The starting design was a 121-residue nanobody modelled against a bacterial protein of the carboxymuconolactone decarboxylase family.

Target sequence: MRLTTPRVPCVGPSEWTAEQSEGMGREAADLQGNLSDSDDVFNLLKAMANHPALCSAWMGFSTHLLFDDSNTLPPREREMIILRIGWLCQSGYEFGQHILLSQKAGVNKAEIVAVSKGAGDPIWDDHMRAVMTAVDELHNDAFISDATWAQLKTKYDDKQIMDLIFTVGQYNMLSMALNSMGVQLDDGVPEYKAYLAE

Starting nanobody: EVQLVESGGGVVQPGGSLRLSCAASGFTFSEYFMYWYRQAAGIERELIASIYNGQGIDYVDSVKGRFTISRDNSENTMYLQMNSLRAEDTGLYYCAALHLRPKHFRIKMYWGQGTLVTVSS

A model of the two together, with the target as the first chain:
Amino acid sequence: MRLTTPRVPCVGPSEWTAEQSEGMGREAADLQGNLSDSDDVFNLLKAMANHPALCSAWMGFSTHLLFDDSNTLPPREREMIILRIGWLCQSGYEFGQHILLSQKAGVNKAEIVAVSKGAGDPIWDDHMRAVMTAVDELHNDAFISDATWAQLKTKYDDKQIMDLIFTVGQYNMLSMALNSMGVQLDDGVPEYKAYLAE
Amino acid sequence: EVQLVESGGGVVQPGGSLRLSCAASGFTFSEYFMYWYRQAAGIERELIASIYNGQGIDYVDSVKGRFTISRDNSENTMYLQMNSLRAEDTGLYYCAALHLRPKHFRIKMYWGQGTLVTVSS
């Protein structure tokens, strides 16, 4: 973690003001169903409740990238993209959460470790090497090189490359927020440096 | 209601073996990340092993090669086979379960009450 304590309050729905509950309630309540045990939500959501209008706008985009049936990235590859950008941004929260989410998508530990090593790891075929390279190029130069683009096009269509770019952008932005606001790990989420050192 | 009940703890000599069980109820067992933690007297709880599926198994270095975590989703039970036990393995062993529902932004860690393992002659 870049910080050991939050810079913004992280309070659960049980302690929200009337304005927070109104601004967050439809978005969070619809996603949560019944609000009993309402405080068992991500610390990210607790932090976003400080700005309900921003949270509401962000959740529509985030839902498309992770859960919407219209998202075109294969789930395993999407998770590895998120892990790579989280590594590059040094976000322990983002990487730790996506250790768990990537395992649900069928990514194994050797692959998670390879993501932290980058495009040079021998586990990658030509396509996944290009995917890892594209994340690095987007992070470092805000541009996918001609060679990387050509390799991506051997397996990805235009929608898939657009989803790759916007996933990298979203999780770069989210990593900046998580790091700077000091959002702490949820219980049970692994600390990523310890996980990778094994 | 989620419930986790550990069993199989006891007193054993150094070099001995024990098999711990964690019986789970009140949830769809296969959807959970499962853990064994241990706590020696006066020390913080430490994660010692984790399992999600056959490819999501992990151990801390101090137990690697001696302990084996497994789960039987049809019986809603997780196990810890502990071999070559040492005095420093003495402690209270907890079963834990993590329910992660990312679509709903929900996460919850559940804990058992613990089972005591004592390694002494």

No experiments stand behind the structures or binding outcomes described here; all are predictions. Numbering is sequential along each chain and follows no antibody scheme.

The nanobody's CDR3 laid Leu100, Pro102, Phe105 and Ile107 across a largely hydrophobic surface that included target Phe42, Trp58, Met59, Phe67 and Leu101, while its backbone hydrogen-bonded to that of target Asp40 and Phe42. Binder Phe33 (CDR1) and Tyr52 (CDR2) rested on the target helix bearing Gln103 and Lys104. Salt bridges joined binder Asp58 to target Lys109 and binder Lys108 to target Asp40. Each mutant carried two swaps and was compared with the template, the best design up to that point.

## Mutant 1

When phenylalanine 105 to methionine and arginine 106 to tyrosine were introduced, the predicted verdict for binding was essentially no change. Met105 kept the phenylalanine's contacts and also reached target Leu44 and Leu45, suggesting that a flexible hydrophobic chain could stand in for the ring. Tyr106 still lay against target Asp40 but lacked the arginine's hydrogen bond to the target Asp37 backbone. Neither swap was kept.

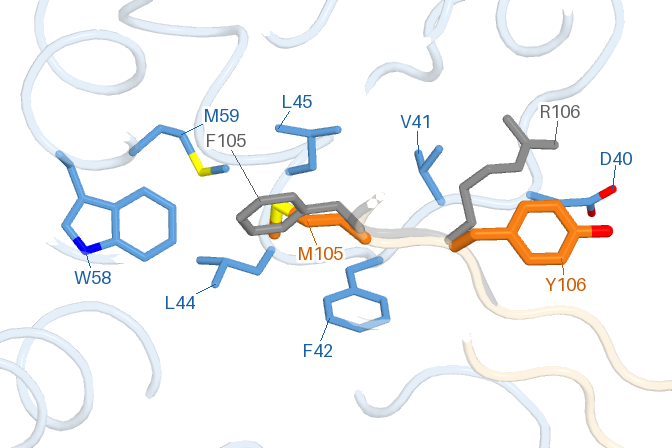
Phenylalanine 105 to methionine and arginine 106 to tyrosine near target Asp40, Phe42 and Trp58, with old side chains gray, new ones orange and target residues blue. Throughout, dashed lines are the polar contacts of just the one model drawn; the text follows the consensus of the predictions, so the two can differ.

## Mutant 2

With tyrosine 35 to isoleucine and tyrosine 52 to arginine on the binder, predicted affinity decreased sharply relative to the template. Tyr35 had hydrogen-bonded to the backbone of target Gly188, and Tyr52 had covered target Gln103 and Lys104. The mutant could not be placed reliably, so any explanation is tentative: isoleucine has no hydroxyl for that bond, and arginine would bring positive charge near the target lysine.

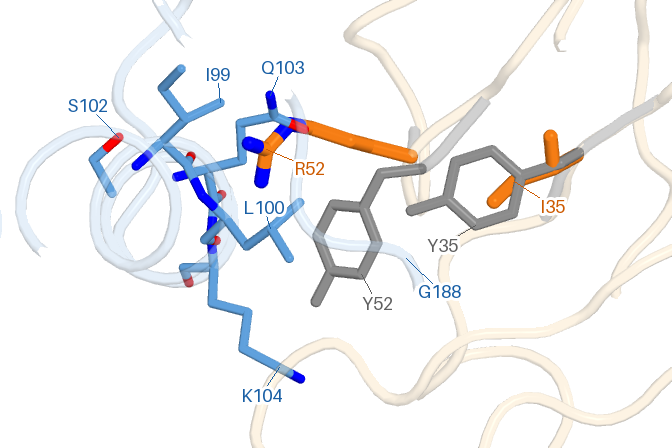
Tyrosine 35 to isoleucine and tyrosine 52 to arginine, laid onto the template's pose, with target Gln103, Lys104 and Gly188.

## Mutant 3

Tyrosine 52 to tryptophan with leucine 100 to isoleucine: a better predicted binder. Trp52 stayed on target Gln103 and Lys104 and added a hydrogen bond to the Gln103 backbone, which an indole NH can donate. Binder Ile100 kept target Phe42 and Leu101, left target Leu100, and traded packing against target Lys104 for a hydrogen bond from its own backbone. The new bonds may explain the gain, though neither swap was tested alone. Both entered the template.

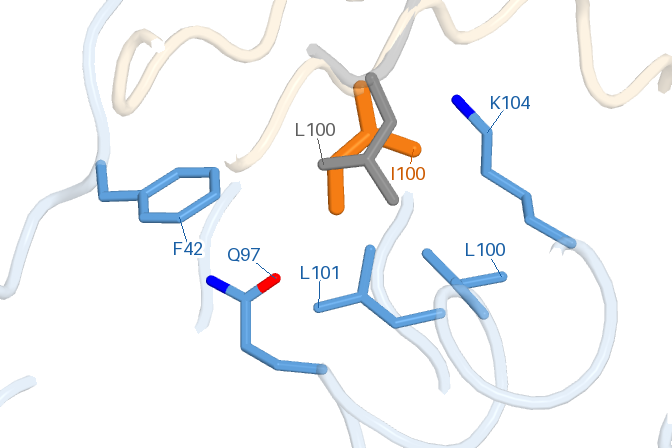
Leucine 100 to isoleucine among target Phe42, Leu100, Leu101 and Lys104.

## Mutant 4

For this binder, histidine 104 to leucine with phenylalanine 105 to valine greatly hindered predicted binding. His104 had only grazed target Leu31, whereas Phe105 had nestled among target Phe42, Leu45, Trp58 and Met59. Valine was plausibly too short to fill that site, but no dependable pose emerged to confirm this.

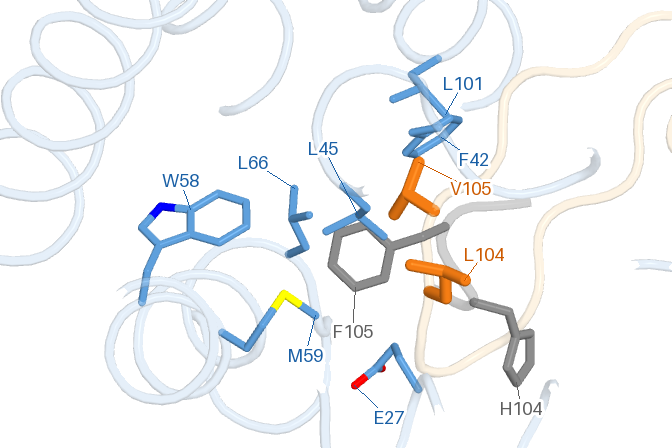
Histidine 104 to leucine and phenylalanine 105 to valine, with target Phe42, Leu45, Trp58 and Met59.

## Mutant 5

With the template as the baseline, phenylalanine 33 to valine and tyrosine 35 to lysine lowered computed affinity steeply. Phe33 had spanned target Leu100, Gln103 and Lys104, but Val33 made no lasting contact. Lys35 preserved the hydrogen bond to target Gly188. The nanobody shifted and its Trp52 lost the bond to target Gln103, suggesting that the ring at 33 had helped to seat it on the helix.

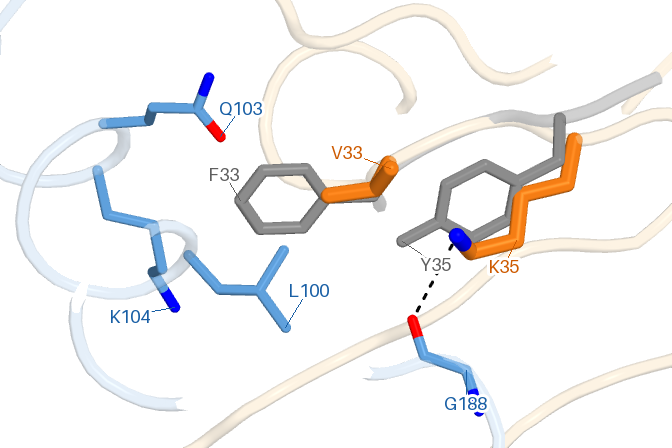
Phenylalanine 33 to valine and tyrosine 35 to lysine, with target Leu100, Gln103, Lys104 and Gly188.

## Mutant 6

Modelled binding, given phenylalanine 33 to valine and phenylalanine 105 to leucine, dropped far below the template's. Val33 again failed to engage the helix, and Leu105 kept most of the ring's neighbours but lost target Trp58. The pose moved, breaking the hydrogen bonds from binder Trp52 and Ile100 to target Gln103 and Lys104. A second shift with Val33 strengthened the suspicion against it without isolating it.

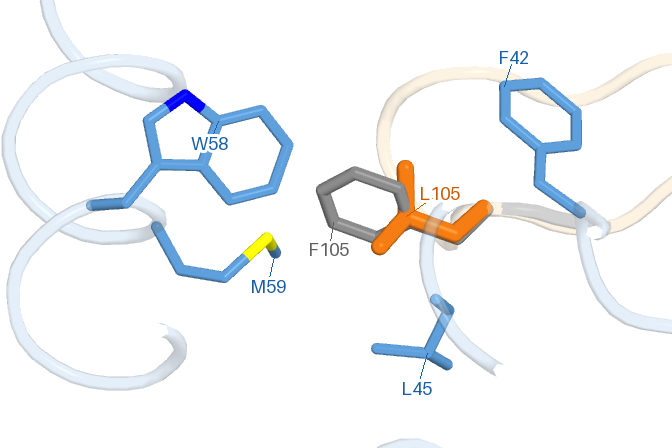
Phenylalanine 105 to leucine beside target Phe42, Leu45, Trp58 and Met59.

## Mutant 7

When glycine 56 to tyrosine and lysine 103 to valine were introduced, the predicted verdict was impaired binding. Gly56 had scarcely reached target Gln103; Tyr56 met target Gly106 and hydrogen-bonded to its backbone. Val103 touched target Phe67, as the lysine had. However, binder Trp52 lost its bond to target Gln103 and binder Pro102 left target Phe67, which may have outweighed the additions.

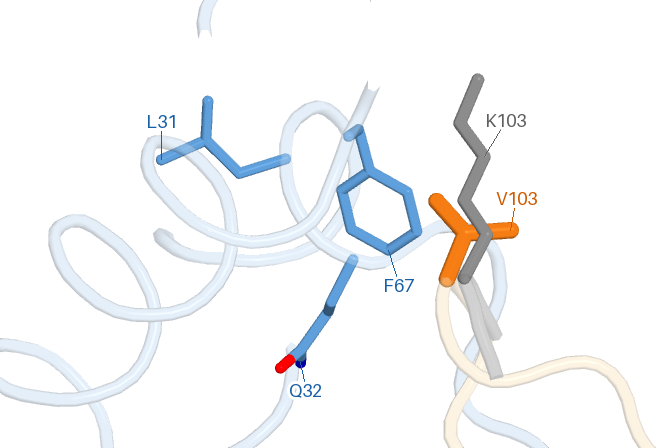
Lysine 103 to valine near target Leu31, Gln32 and Phe67.

## Mutant 8

With leucine 98 to threonine and phenylalanine 105 to tyrosine on the binder, expected affinity decreased relative to the template. Thr98 remained against target Gly188. Tyr105 gained a hydrogen bond to target Ser62 but no longer contacted target Leu45. Both swaps put hydroxyls in place of nonpolar groups, and the cost of stripping water from them may have exceeded the return.

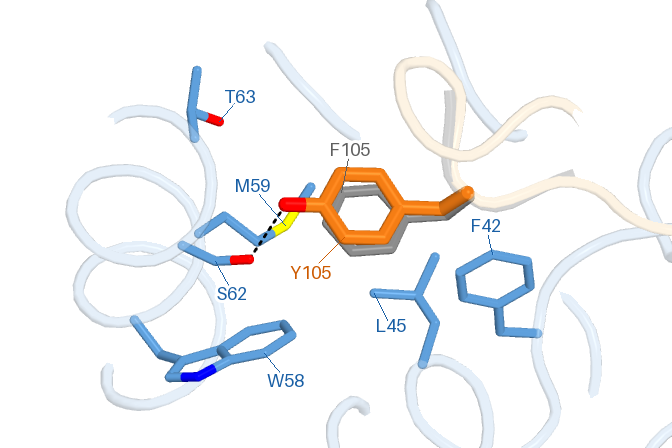
Phenylalanine 105 to tyrosine, with target Phe42, Trp58, Met59 and Ser62.

## Mutant 9

Tyrosine 59 to phenylalanine with leucine 98 to isoleucine: a much worse predicted binder. Tyr59 had only brushed target Glu198, and Leu98 had leaned on target Gly188. The mutant's position on the target was uncertain, and those modest contacts did not explain so large a loss from two conservative swaps.

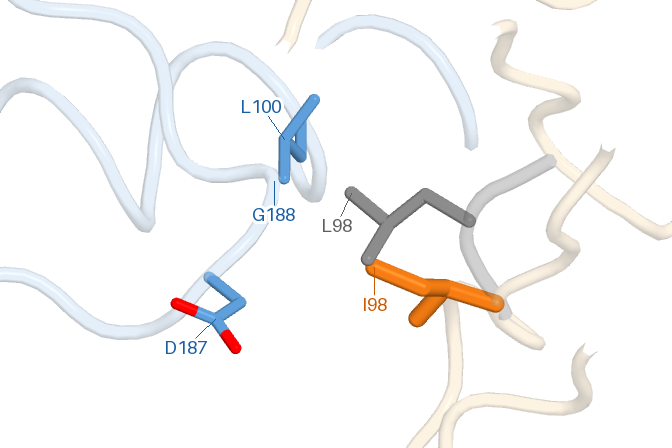
Leucine 98 to isoleucine near target Leu100, Asp187 and Gly188.

## Mutant 10

For this binder, proline 102 to glutamate with arginine 106 to tyrosine was predicted to be roughly binding-neutral. Glu102 retained target Phe67 and Leu101 and added Leu66, but approached the like charge of target Glu79. Tyr106 settled on target Asp40, giving up the arginine's hydrogen bonds to target Leu31 and Asp37 and its salt bridge with the latter. Gains and losses may have cancelled, and the template stood.

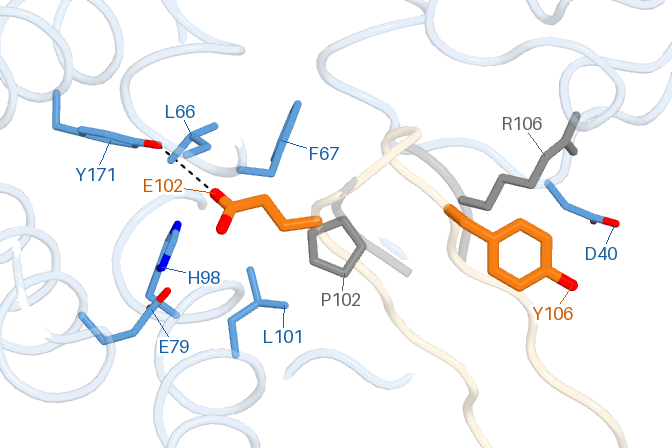
Proline 102 to glutamate and arginine 106 to tyrosine, with target Asp40, Leu66, Phe67 and Glu79.

## Mutant 11

Against the template as baseline, glycine 56 to tyrosine and arginine 106 to glutamine greatly lowered predicted affinity. No trustworthy pose was obtained. Neutral glutamine could not reproduce the salt bridge to target Asp37, but mutant 10 had tolerated that loss. The bulk of Tyr56, shared with mutant 7, was therefore another possible cause.

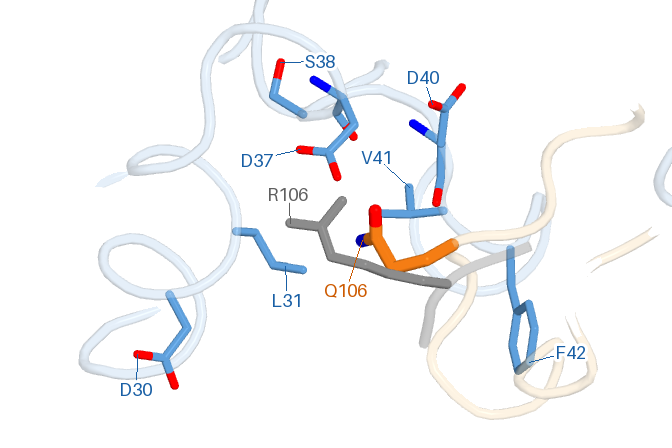
Arginine 106 to glutamine, laid onto the template's pose, with target Leu31, Asp37 and Asp40.

## Mutant 12

Computed binding, given tyrosine 35 to leucine and glycine 56 to lysine, dropped. Leu35 lost the hydrogen bond to target Gly188 and found no stable partner, while Lys56 reached target Gly106. Binder Trp52 came off target Gln103, and binder Asp58 hydrogen-bonded there while losing its salt bridge to target Lys109. Either the missing hydroxyl or the rearranged CDR2 contacts could have been responsible.

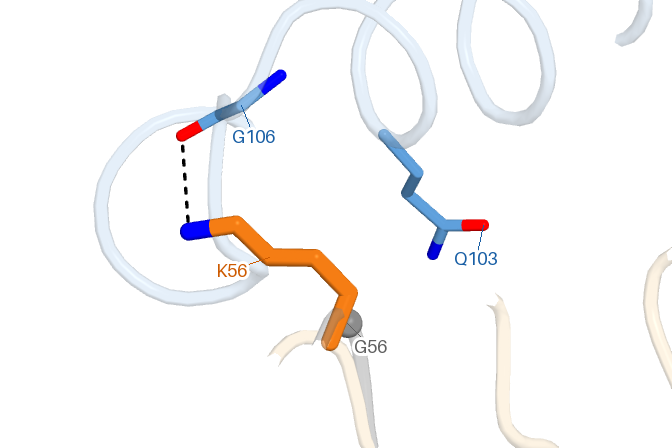
Glycine 56 to lysine near target Gln103 and Gly106, with the old binder laid onto the new pose.

## Mutant 13

When glycine 56 to asparagine and isoleucine 100 to phenylalanine were introduced, the predicted verdict was improved binding. Asn56 lay against target Gln103 and hydrogen-bonded to the target Val107 backbone, with binder Trp52 keeping its own bond. Phe100 retained the isoleucine's interactions and extended its packing to target Gln97, Leu100 and Lys104. The ring apparently covered the helix more fully, while the compact amide suited the adjoining loop. Their shares could not be separated, and both joined the template.

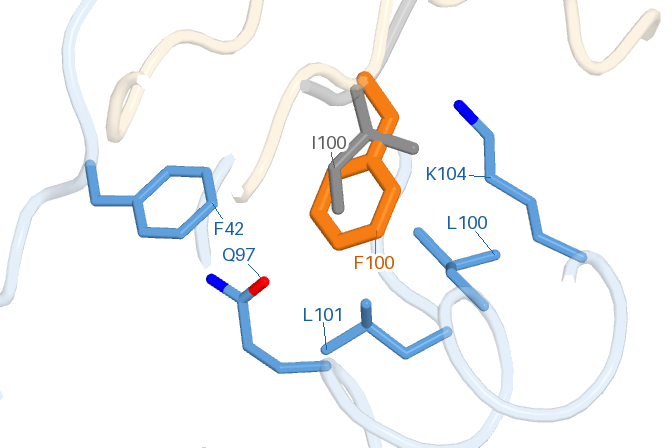
Isoleucine 100 to phenylalanine among target Phe42, Gln97, Leu100, Leu101 and Lys104.

## Mutant 14

With lysine 103 to arginine and phenylalanine 105 to methionine on the binder, modelled affinity roughly matched the template's. Arg103 stayed on target Phe67 and added a hydrogen bond to its backbone. Met105 exchanged target Trp58 for Leu44 and Leu45. The new contacts brought no clear advantage, and neither swap was retained.

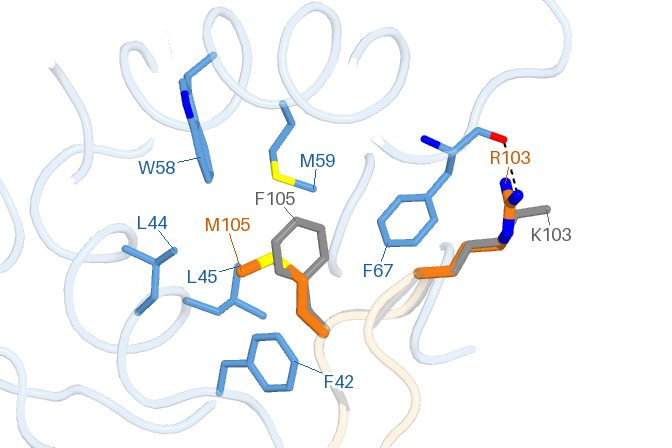
Lysine 103 to arginine and phenylalanine 105 to methionine, with target Leu44, Leu45, Trp58 and Phe67.

## Mutant 15

Glutamate 31 to methionine with phenylalanine 105 to methionine: a far weaker binder by prediction. Binder residue 31 only skimmed target Lys104 before and after. This time Met105 held target Phe42 alone, losing Trp58 and Met59, and binder Phe100 lost its backbone bond to target Lys104. Since Met105 had been tolerated twice, removing a negative charge near that lysine may have mattered, alone or in combination.

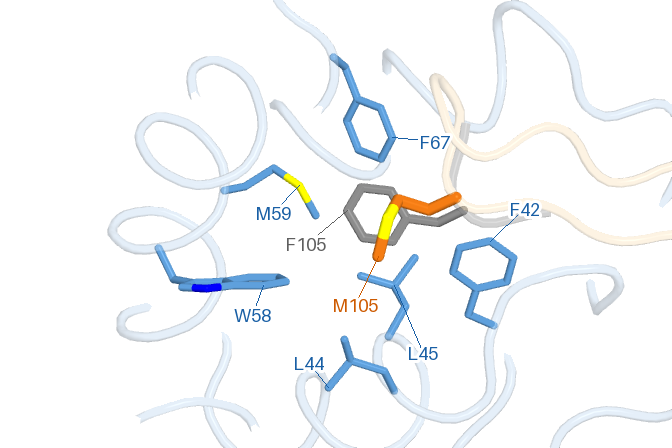
Phenylalanine 105 to methionine, with target Phe42, Trp58 and Met59.

## Mutant 16

For this binder, phenylalanine 33 to glutamine with phenylalanine 100 to isoleucine severely hindered predicted binding. Gln33 replaced broad packing on the helix with a hydrogen bond to target Gln103. Ile100 kept its backbone bond, but its packing shrank to target Phe42 and Leu101. The new polar contact apparently could not make up for two lost rings.

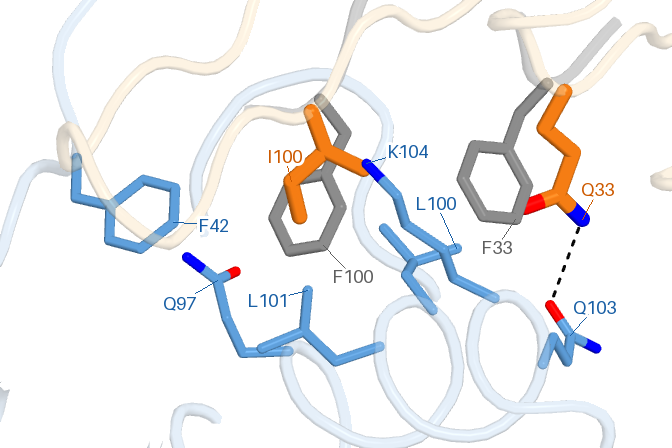
Phenylalanine 33 to glutamine and phenylalanine 100 to isoleucine, with target Phe42, Leu101, Gln103 and Lys104.

## Mutant 17

With the template as the baseline, histidine 104 to glutamine and isoleucine 107 to phenylalanine lowered expected affinity. Gln104 lost the histidine's faint contact with target Leu31. Phe107 preserved the isoleucine's interactions and added packing against target Asp40, Val41 and Asp187. This wider footprint left the decline unexplained.

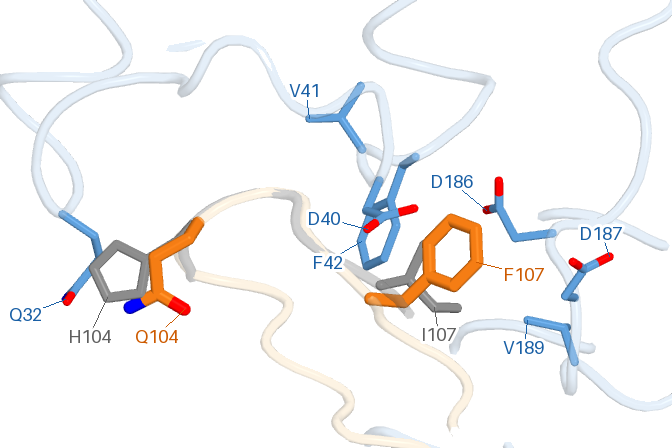
Histidine 104 to glutamine and isoleucine 107 to phenylalanine, with target Asp40, Phe42, Asp186 and Asp187.

## Final design and target preferences

The best design was mutant 13, predicted to bind far better than the start. Its net swaps were tyrosine 52 to tryptophan, glycine 56 to asparagine and leucine 100 to phenylalanine, the last by way of isoleucine.

Final nanobody: EVQLVESGGGVVQPGGSLRLSCAASGFTFSEYFMYWYRQAAGIERELIASIWNGQNIDYVDSVKGRFTISRDNSENTMYLQMNSLRAEDTGLYYCAALHFRPKHFRIKMYWGQGTLVTVSS

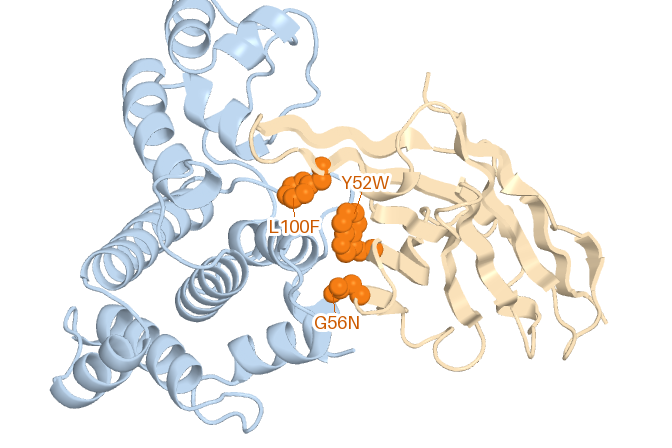
The final complex, with the target pale blue, the binder pale orange and side chains that differ from the start as orange spheres.

The predictions favored aromatic side chains at binder positions 33, 52 and 100, covering the target helix from Gln97 to Lys104. They also favored hydrogen bonds to the target backbone, from binder Tyr35, Trp52 and Asn56 to target Gly188, Gln103 and Val107, respectively. In CDR3, they favored a large hydrophobic residue at 105, with phenylalanine more dependable than methionine, along with Leu98 and Ile107. The final interface retained that loop's backbone bonds to target Asp40 and Phe42, as well as both original salt bridges. Binder positions 102, 103 and 106 accepted some substitutions.

Because swaps came in pairs, each preference is an inference. On that basis, the predictions argued against removing the binder's ring at 33 or tyrosine at 35, placing tyrosine or lysine at 56, and using valine, leucine or tyrosine at 105. Added contacts alone did not ensure better predicted binding; both improvements came with the aromatic cover of the target helix preserved or enlarged.